# Shaping a minibinder against ATP synthase subunit delta

The target is bacterial ATP synthase subunit delta.

Target sequence: MQKDIRVARRYAGALFRAALNANALHRVGEDLQRLRVILQEIDALRTFLYSPLIPRDRKKQRIEELFARDLQPITLRLLELIIEKRREPLLEAICEEFEQLREAHEGIMHATVYSAVPLTDDEQQQLLQRLENSTGKQVIATFEVDPSLIGGVRVRLGDYQIDGTIRGTLERLHDHVRLEITRRIRH

Starting binder: PPKSKGEQKAERLIYIKELRLEIQIDYAKIKKLKRMIKALKKEIKKTKKGSEKWFELKWKLKIAKLMVSILKDFIEAYKKEIKKLESQ

Predicted structure:
């Protein structure tokens, strides 16, 4: 599982850099979404793509027949490359890793906010605004109730988690998130 | 323990029979798909060009044709695998 994810990250990274260089990041993202949907809906195509009995040239031929007019050239080249290397089973993981790279590039972060009682709409909006101000990124938040909390909130942002009052948590989160994001970007 | 040569041969023969069954199943699927393609072509002719229904039918037709091609590719692959196994 970890070996598969590291290989998938290499393919996704290469695709991401090529898409950036071609100013095609959004179009490639759309291509990958279409591919995932088609493969989920058409079992015969998925079985065909993953079969070790089908020659690689034939797989490339059918993929070109289906997609050559509809995919960006670099997306089609990635498909052909993973077919040539017999890495077809990694395609879903590659799509997921590319999406994560795109979200990071576009400044989108996901957060989960746990609270002892449901937050009001106003409280949710205030927390989102502070998270966005602290990170400098667009934050997409899920709000959950965890009655085991004594009070205040717990915020999970990536690998980081802070407990406390709403005010105190936001101040601590601001300082830690800036340091963590800076460290990850440099690596 | 390692499988005997007799066990390996028996497993090979069972696999060949399975591949032959898959070929017959795929021929039957192709026959059904060809009837579906014929019906889709008729329905497209009766549907307003450019409508949402028309695009939906055109997509289904494209997929049905692709599935016929894919099944033929599988049949070819199964036949080659059988030939390889029988040469052992």
């Amino acid at each position: 599982m970890q070996k598969d994810i590291r290989v998938a990250r290499r393919y996704a990274g290469a695709l991401f850099r090529a898409a950036l260089n071609a100013n095609a990041l959004h179009r490639v993202g759309e291509d990958l979404q279409r591919l995932r949907v088609i493969l989920q809906e058409i079992d015969a195509l998925r079985t065909f793509l993953y079969s070790p009995l089908i020659p690689r040239d034939r797989k490339k031929q059918r993929i070109e027949e289906l997609f050559a007019r509809d995919l960006q050239p670099i997306t089609l080249r990635l498909l052909e490359l993973i077919i040539e290397k017999r890495r077809e089973p990694l395609l879903e993981a590659i799509c997921e890793e590319f999406e994560q790279l795109r979200e990071a590039h576009e400044g989108i972060m996901h957060a989960t906010v746990y609270s002892a009682v449901p937050l009001t709409d106003d409280e949710q909006q205030q927390l989102l605004q502070r998270l966005e101000n602290s990170t400098g990124k667009q934050v997409i938040a899920t709000f959950e109730v965890d009655p085991s909390l004594i009070g205040g909130v717990r915020v999970r942002l990536g690998d980081y988690q802070i407990d406390g009052t709403i005010r105190g948590t936001l101040e601590r989160l601001h300082d830690h998130v800036r340091l963590e994001i800076t460290r990850r970007i440099r690596h | 323990p390692p499988k005997s040569k007799g066990e390996q041969k028996a497993e090979r023969l069972i696999y060949i029979k399975e591949l032959r069954l898959e070929i017959q199943i795929d021929y039957a699927k192709i026959k059904k798909l060809k009837r579906m393609i014929k019906a889709l072509k008729k329905e497209i002719k009766k549907t307003k060009k450019g409508s949402e229904k028309w695009f939906e039918l055109k997509w289904k037709l494209k997929i049905a044709k692709l599935m016929v091609s894919i099944l033929k590719d599988f049949i070819e692959a199964y036949k080659k695998e059988i030939k390889k196994l029988e040469s052992q």

Every structure and every effect on binding described here comes from computation, not experiment.

## Along the binder's second helix

The first variant is Leu71→His, in the binder's second helix, where the leucine has no stable contact with the target. The way I see it, the swap is a predicted gain for binding, and it becomes the incumbent. His71 only grazes target Ala44, but binder Met67 now packs against target Ile42, so the benefit may be indirect.

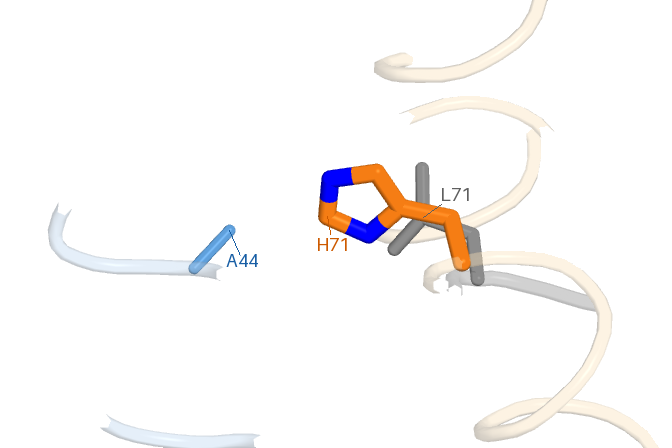
Leu71→His beside target Ala44, with the old side chain in gray, the new one in orange and the target in blue. Here and below, any dashes link polar atoms that lie close in one sampled model; only those that persist from model to model count as bonds in the text.

Tyr78→Phe removes the hydroxyl from a ring resting on Leu53, in a target loop. The predicted binding verdict is steady, so Tyr78 stays. Phenylalanine makes the same contact, suggesting that the hydroxyl adds little.

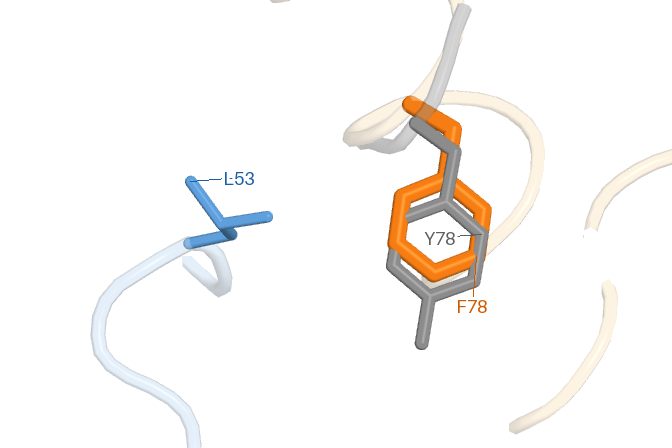
Tyr78→Phe beside target Leu53.

Binder Leu66 packs against the target's Arg62 and the target's own Leu66. As a result of Leu66→Met, predicted affinity is neither gained nor lost, and the incumbent stands. Methionine keeps target Leu66 and trades Arg62 for Leu45, apparently an even exchange.

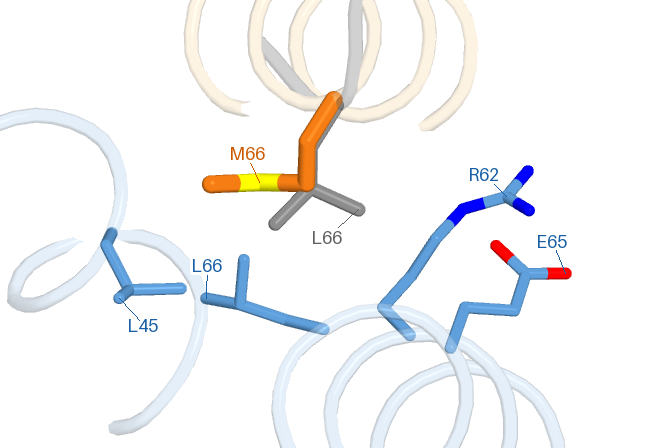
Leu66→Met with target Leu45, Arg62, Glu65 and Leu66.

## The polar positions and the first helix

Ser69→Asp + Asp73→Asn + Glu76→Pro alters the face toward the target's arginines. Ser69 lies against target Arg62, and Glu76 forms a salt bridge with target Arg58. Asp73 pairs with both arginines and packs on target Phe48. In the presence of these swaps, predicted binding appears greatly diminished, and they are dropped. The model cannot place the binder with confidence. Lost charge pairing or a proline disrupting the helix could be responsible, but the effects cannot be separated.

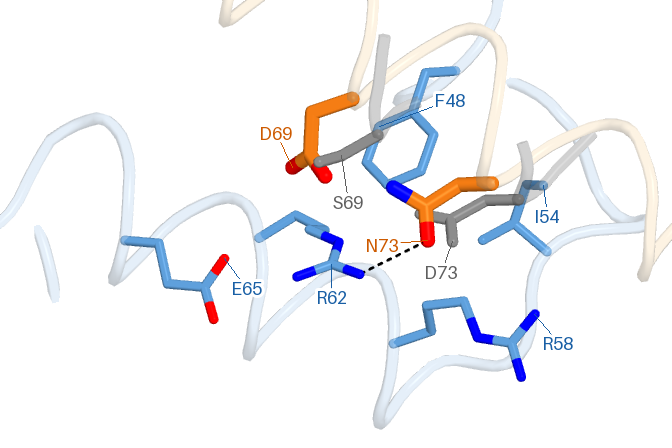
Asp73→Asn and Ser69→Asp with target Phe48, Ile54, Arg58, Arg62 and Glu65.

Lys62→Trp + Ser69→Tyr + Glu76→Tyr puts aromatic rings at polar positions. Ser69 and Glu76 meet the arginines as before. Binder Lys62 packs on target Leu66, hydrogen-bonds to its backbone and forms a salt bridge with target Asp70. As I see it, the combination is a large predicted loss, and the incumbent stays. No reliable pose emerges. Crowding and lost polar contacts are both plausible, with no single swap to blame.

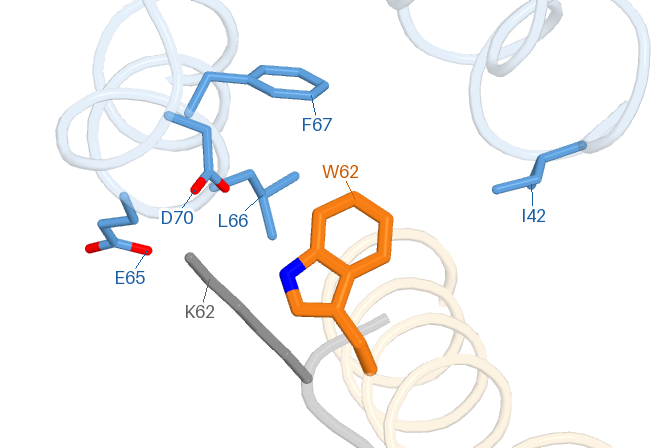
Lys62→Trp with target Ile42, Glu65, Leu66, Phe67 and Asp70.

Tyr15→Leu changes a residue in the binder's first helix that just brushes target Leu53. The computed verdict is steady binding, and Tyr15 remains. Leucine finds no lasting contact, and binder Met67 leaves target Ile42. That this costs nothing evident casts doubt on Met67 as the explanation for the His71 gain.

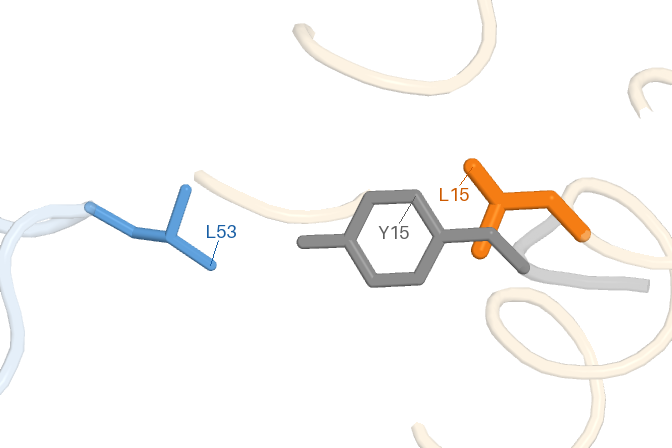
Tyr15→Leu near target Leu53.

Lys62→Leu, alone, replaces the lysine that engages target Leu66 and Asp70. As a result, predicted affinity is lost, and the lysine is kept. Leucine has no consistent target contact, and binder Trp59 comes away from target Ile38. This site probably needs lysine's reach and charged tip, which can serve both a backbone carbonyl and a carboxylate.

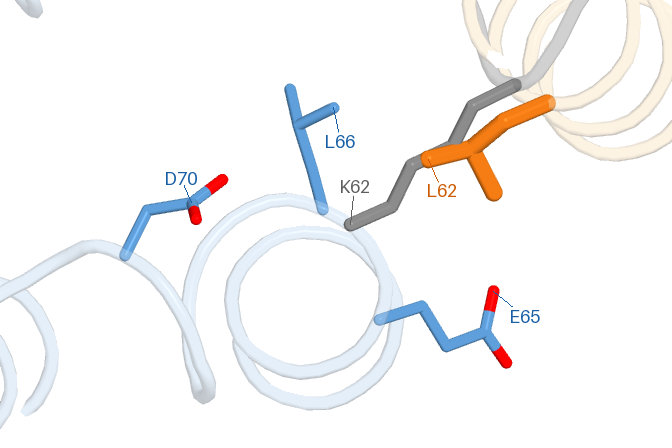
Lys62→Leu with target Glu65, Leu66 and Asp70.

Lys62→Tyr + Asp73→Met + Tyr78→Glu changes that same lysine, the aspartate paired with target Arg58 and Arg62, and the ring on target Leu53. With these swaps present, modelled binding appears sharply diminished, and the variant is discarded. Its pose is too uncertain to read contacts from. Removing salt bridges at separate sites is a likely cause, though the individual shares are unknown.

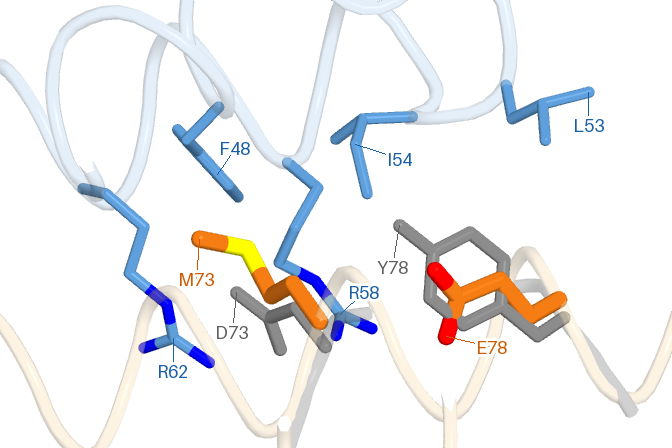
Asp73→Met and Tyr78→Glu, laid onto the earlier design's pose, with target Phe48, Leu53, Ile54, Arg58 and Arg62.

## The nonpolar patch, from target Ile42 to Ile54

Next comes Tyr15→Arg + Leu66→Phe + Met67→Gln. In the incumbent, Tyr15 skims target Leu53, Leu66 meets target Arg62 and Leu66, and Met67 rests on target Ile42 and Ala44. To my eye, the set is a predicted gain, and it becomes the incumbent.

Arg15 still only skims Leu53, and Gln67 keeps Ile42. Phe66 spans target Leu45, Arg62 and Leu66, combining what leucine and methionine each reached. Binder Ile70 shifts from target Leu45 to Ala44 and Arg62, while binder Trp59 loses target Leu66. Fuller packing by the ring is an attractive explanation, but no variant isolates it.

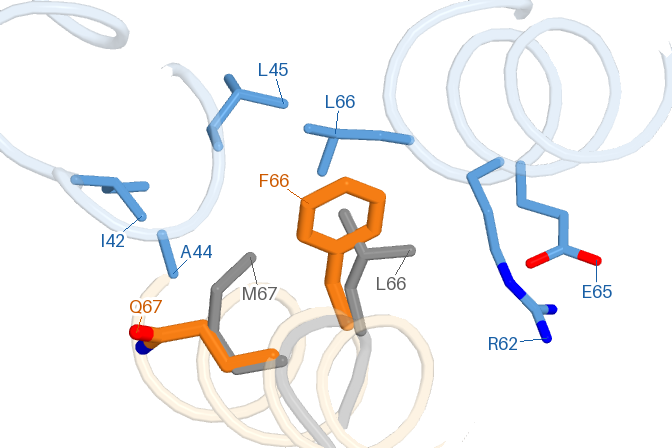
Leu66→Phe and Met67→Gln with target Ile42, Ala44, Leu45, Arg62, Glu65 and Leu66.

Tyr78→Gln replaces the ring on target Leu53 with a polar chain. The predicted verdict on binding is steady, so the tyrosine stays. Glutamine makes only glancing contact, while binder Glu81 now packs on Leu53, perhaps compensating. Position 78 does not seem to require a ring.

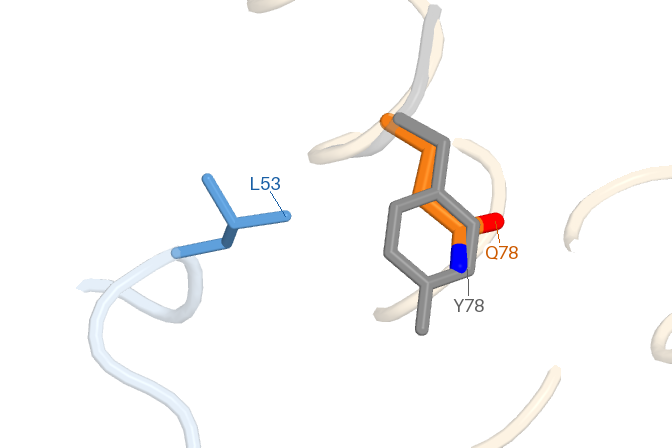
Tyr78→Gln beside target Leu53.

Binder Phe74 sits against target Thr47, Phe48, Ser51 and Ile54. As a result of Phe74→Leu, predicted affinity is gained, and this variant takes over as incumbent. Leucine keeps all those partners except Ser51. Elsewhere, binder Ile70 regains target Leu45, His71 settles onto target Ala44, and Glu81 meets target Leu53. A less bulky side chain may let the whole helix seat better.

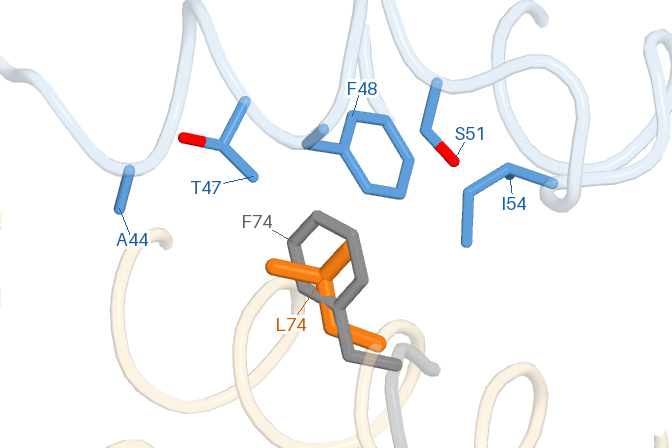
Phe74→Leu with target Ala44, Thr47, Phe48, Ser51 and Ile54.

## Around target Phe48 and Arg58

Asp73→Leu takes the charge from the residue that packs on target Phe48 and pairs with target Arg58 and Arg62. In its presence, predicted binding appears greatly diminished, so Asp73 is retained. Leucine merely rests on Arg62. Binder Ser69 loses that arginine, and binder Leu74 loses Phe48. The carboxylate seems to anchor this stretch of helix, which fits the earlier combinations carrying asparagine or methionine here.

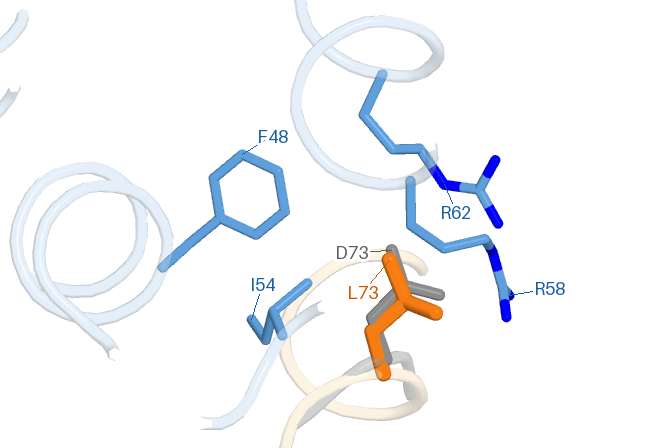
Asp73→Leu with target Phe48, Ile54, Arg58 and Arg62.

Leu74→Met alters the side chain on target Thr47, Phe48 and Ile54. I read it as a non-event for predicted binding, and leucine stays. Methionine keeps Thr47 and Phe48 but lets go of Ile54. Either aliphatic chain appears to suit this spot.

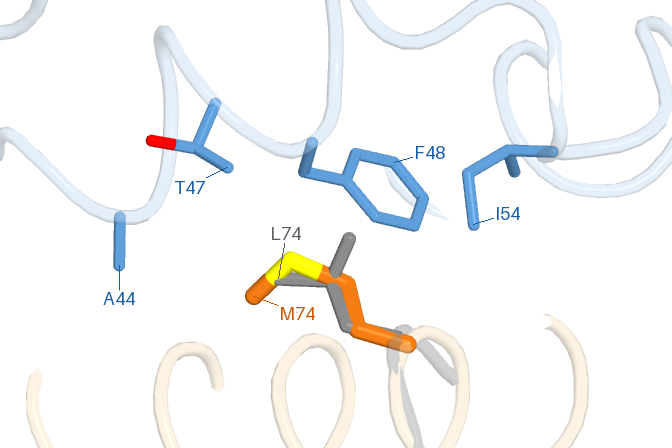
Leu74→Met with target Ala44, Thr47, Phe48 and Ile54.

Glu76→Ile replaces a salt-bridge partner of target Arg58. The modelled binding verdict is steady, and Glu76 remains. Isoleucine holds no regular target contact, so this bridge looks dispensable, perhaps because Asp73 already pairs with Arg58. Salt bridges to the same residue need not be equally valuable.

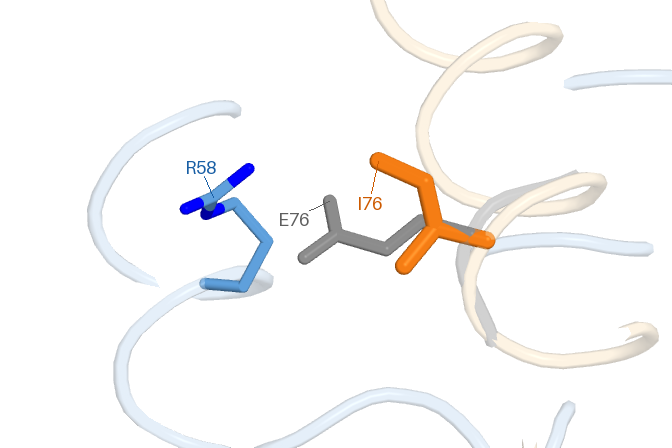
Glu76→Ile near target Arg58.

Ile70→Lys puts a charge on the residue nestled among target Ala44, Leu45, Phe48 and Arg62. As a result, much predicted affinity is lost, and the isoleucine is kept. Lysine retains Ala44 and Phe48 and hydrogen-bonds to target Thr47, but gives up Leu45 and Arg62. Binder Trp59 and Phe66 find new partners, while Gln67, His71 and Asp73 lose packing. The hydrogen bond probably cannot repay placing a positive charge in a nonpolar site near an arginine.

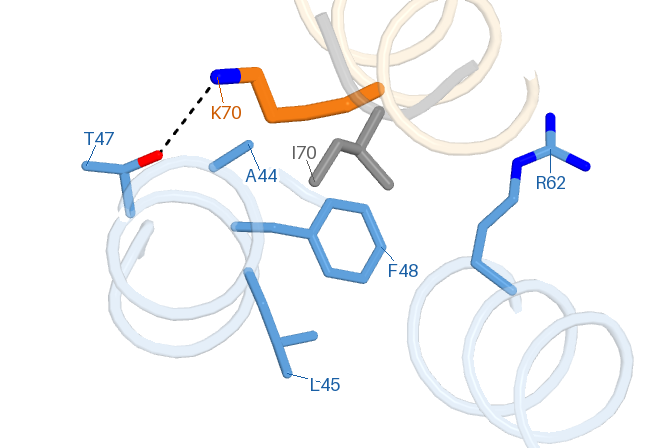
Ile70→Lys with target Ala44, Leu45, Thr47, Phe48 and Arg62.

## The whole interface

The best design carries Tyr15→Arg + Leu66→Phe + Met67→Gln + Leu71→His + Phe74→Leu. It is predicted to bind far better than the start, with a confidently modelled interface.

Final binder: PPKSKGEQKAERLIRIKELRLEIQIDYAKIKKLKRMIKALKKEIKKTKKGSEKWFELKWKLKIAKFQVSIHKDLIEAYKKEIKKLESQ

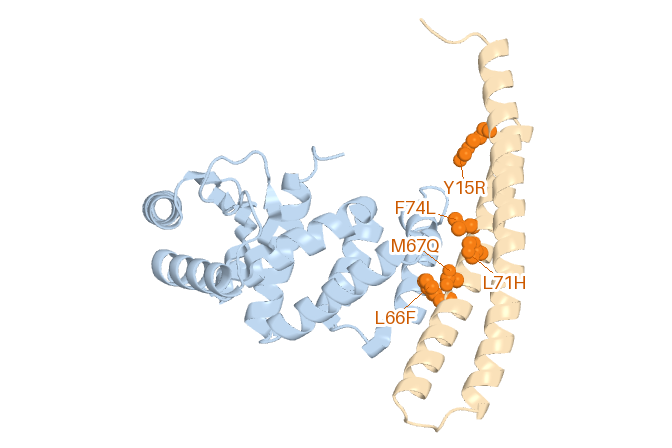
The final complex, with the target in pale blue, the binder in pale orange and the side chains that differ from the start as orange spheres.

The predictions favor a binder helix with a nonpolar center and well-placed charges beside it. The center has isoleucine at 70, against target Leu45 and Phe48, and leucine or methionine rather than phenylalanine at 74. Phe66 covers target Leu45, Arg62 and Leu66, though it is favored only as part of a set with Arg15 and Gln67. Histidine is preferred to leucine at 71, for unclear reasons. Trp59 and Ile63 also pack on the target, but their importance is untested.

Among the charges, the predictions favor aspartate at binder position 73, facing target Arg58 and Arg62, and lysine at binder position 62, facing target Asp70 and the Leu66 backbone. Binder positions 15, 76 and 78 tolerate the single swaps tried. The changes to avoid are a positive charge at 70, a nonpolar replacement for Lys62 or Asp73, and stripping several polar contacts at once.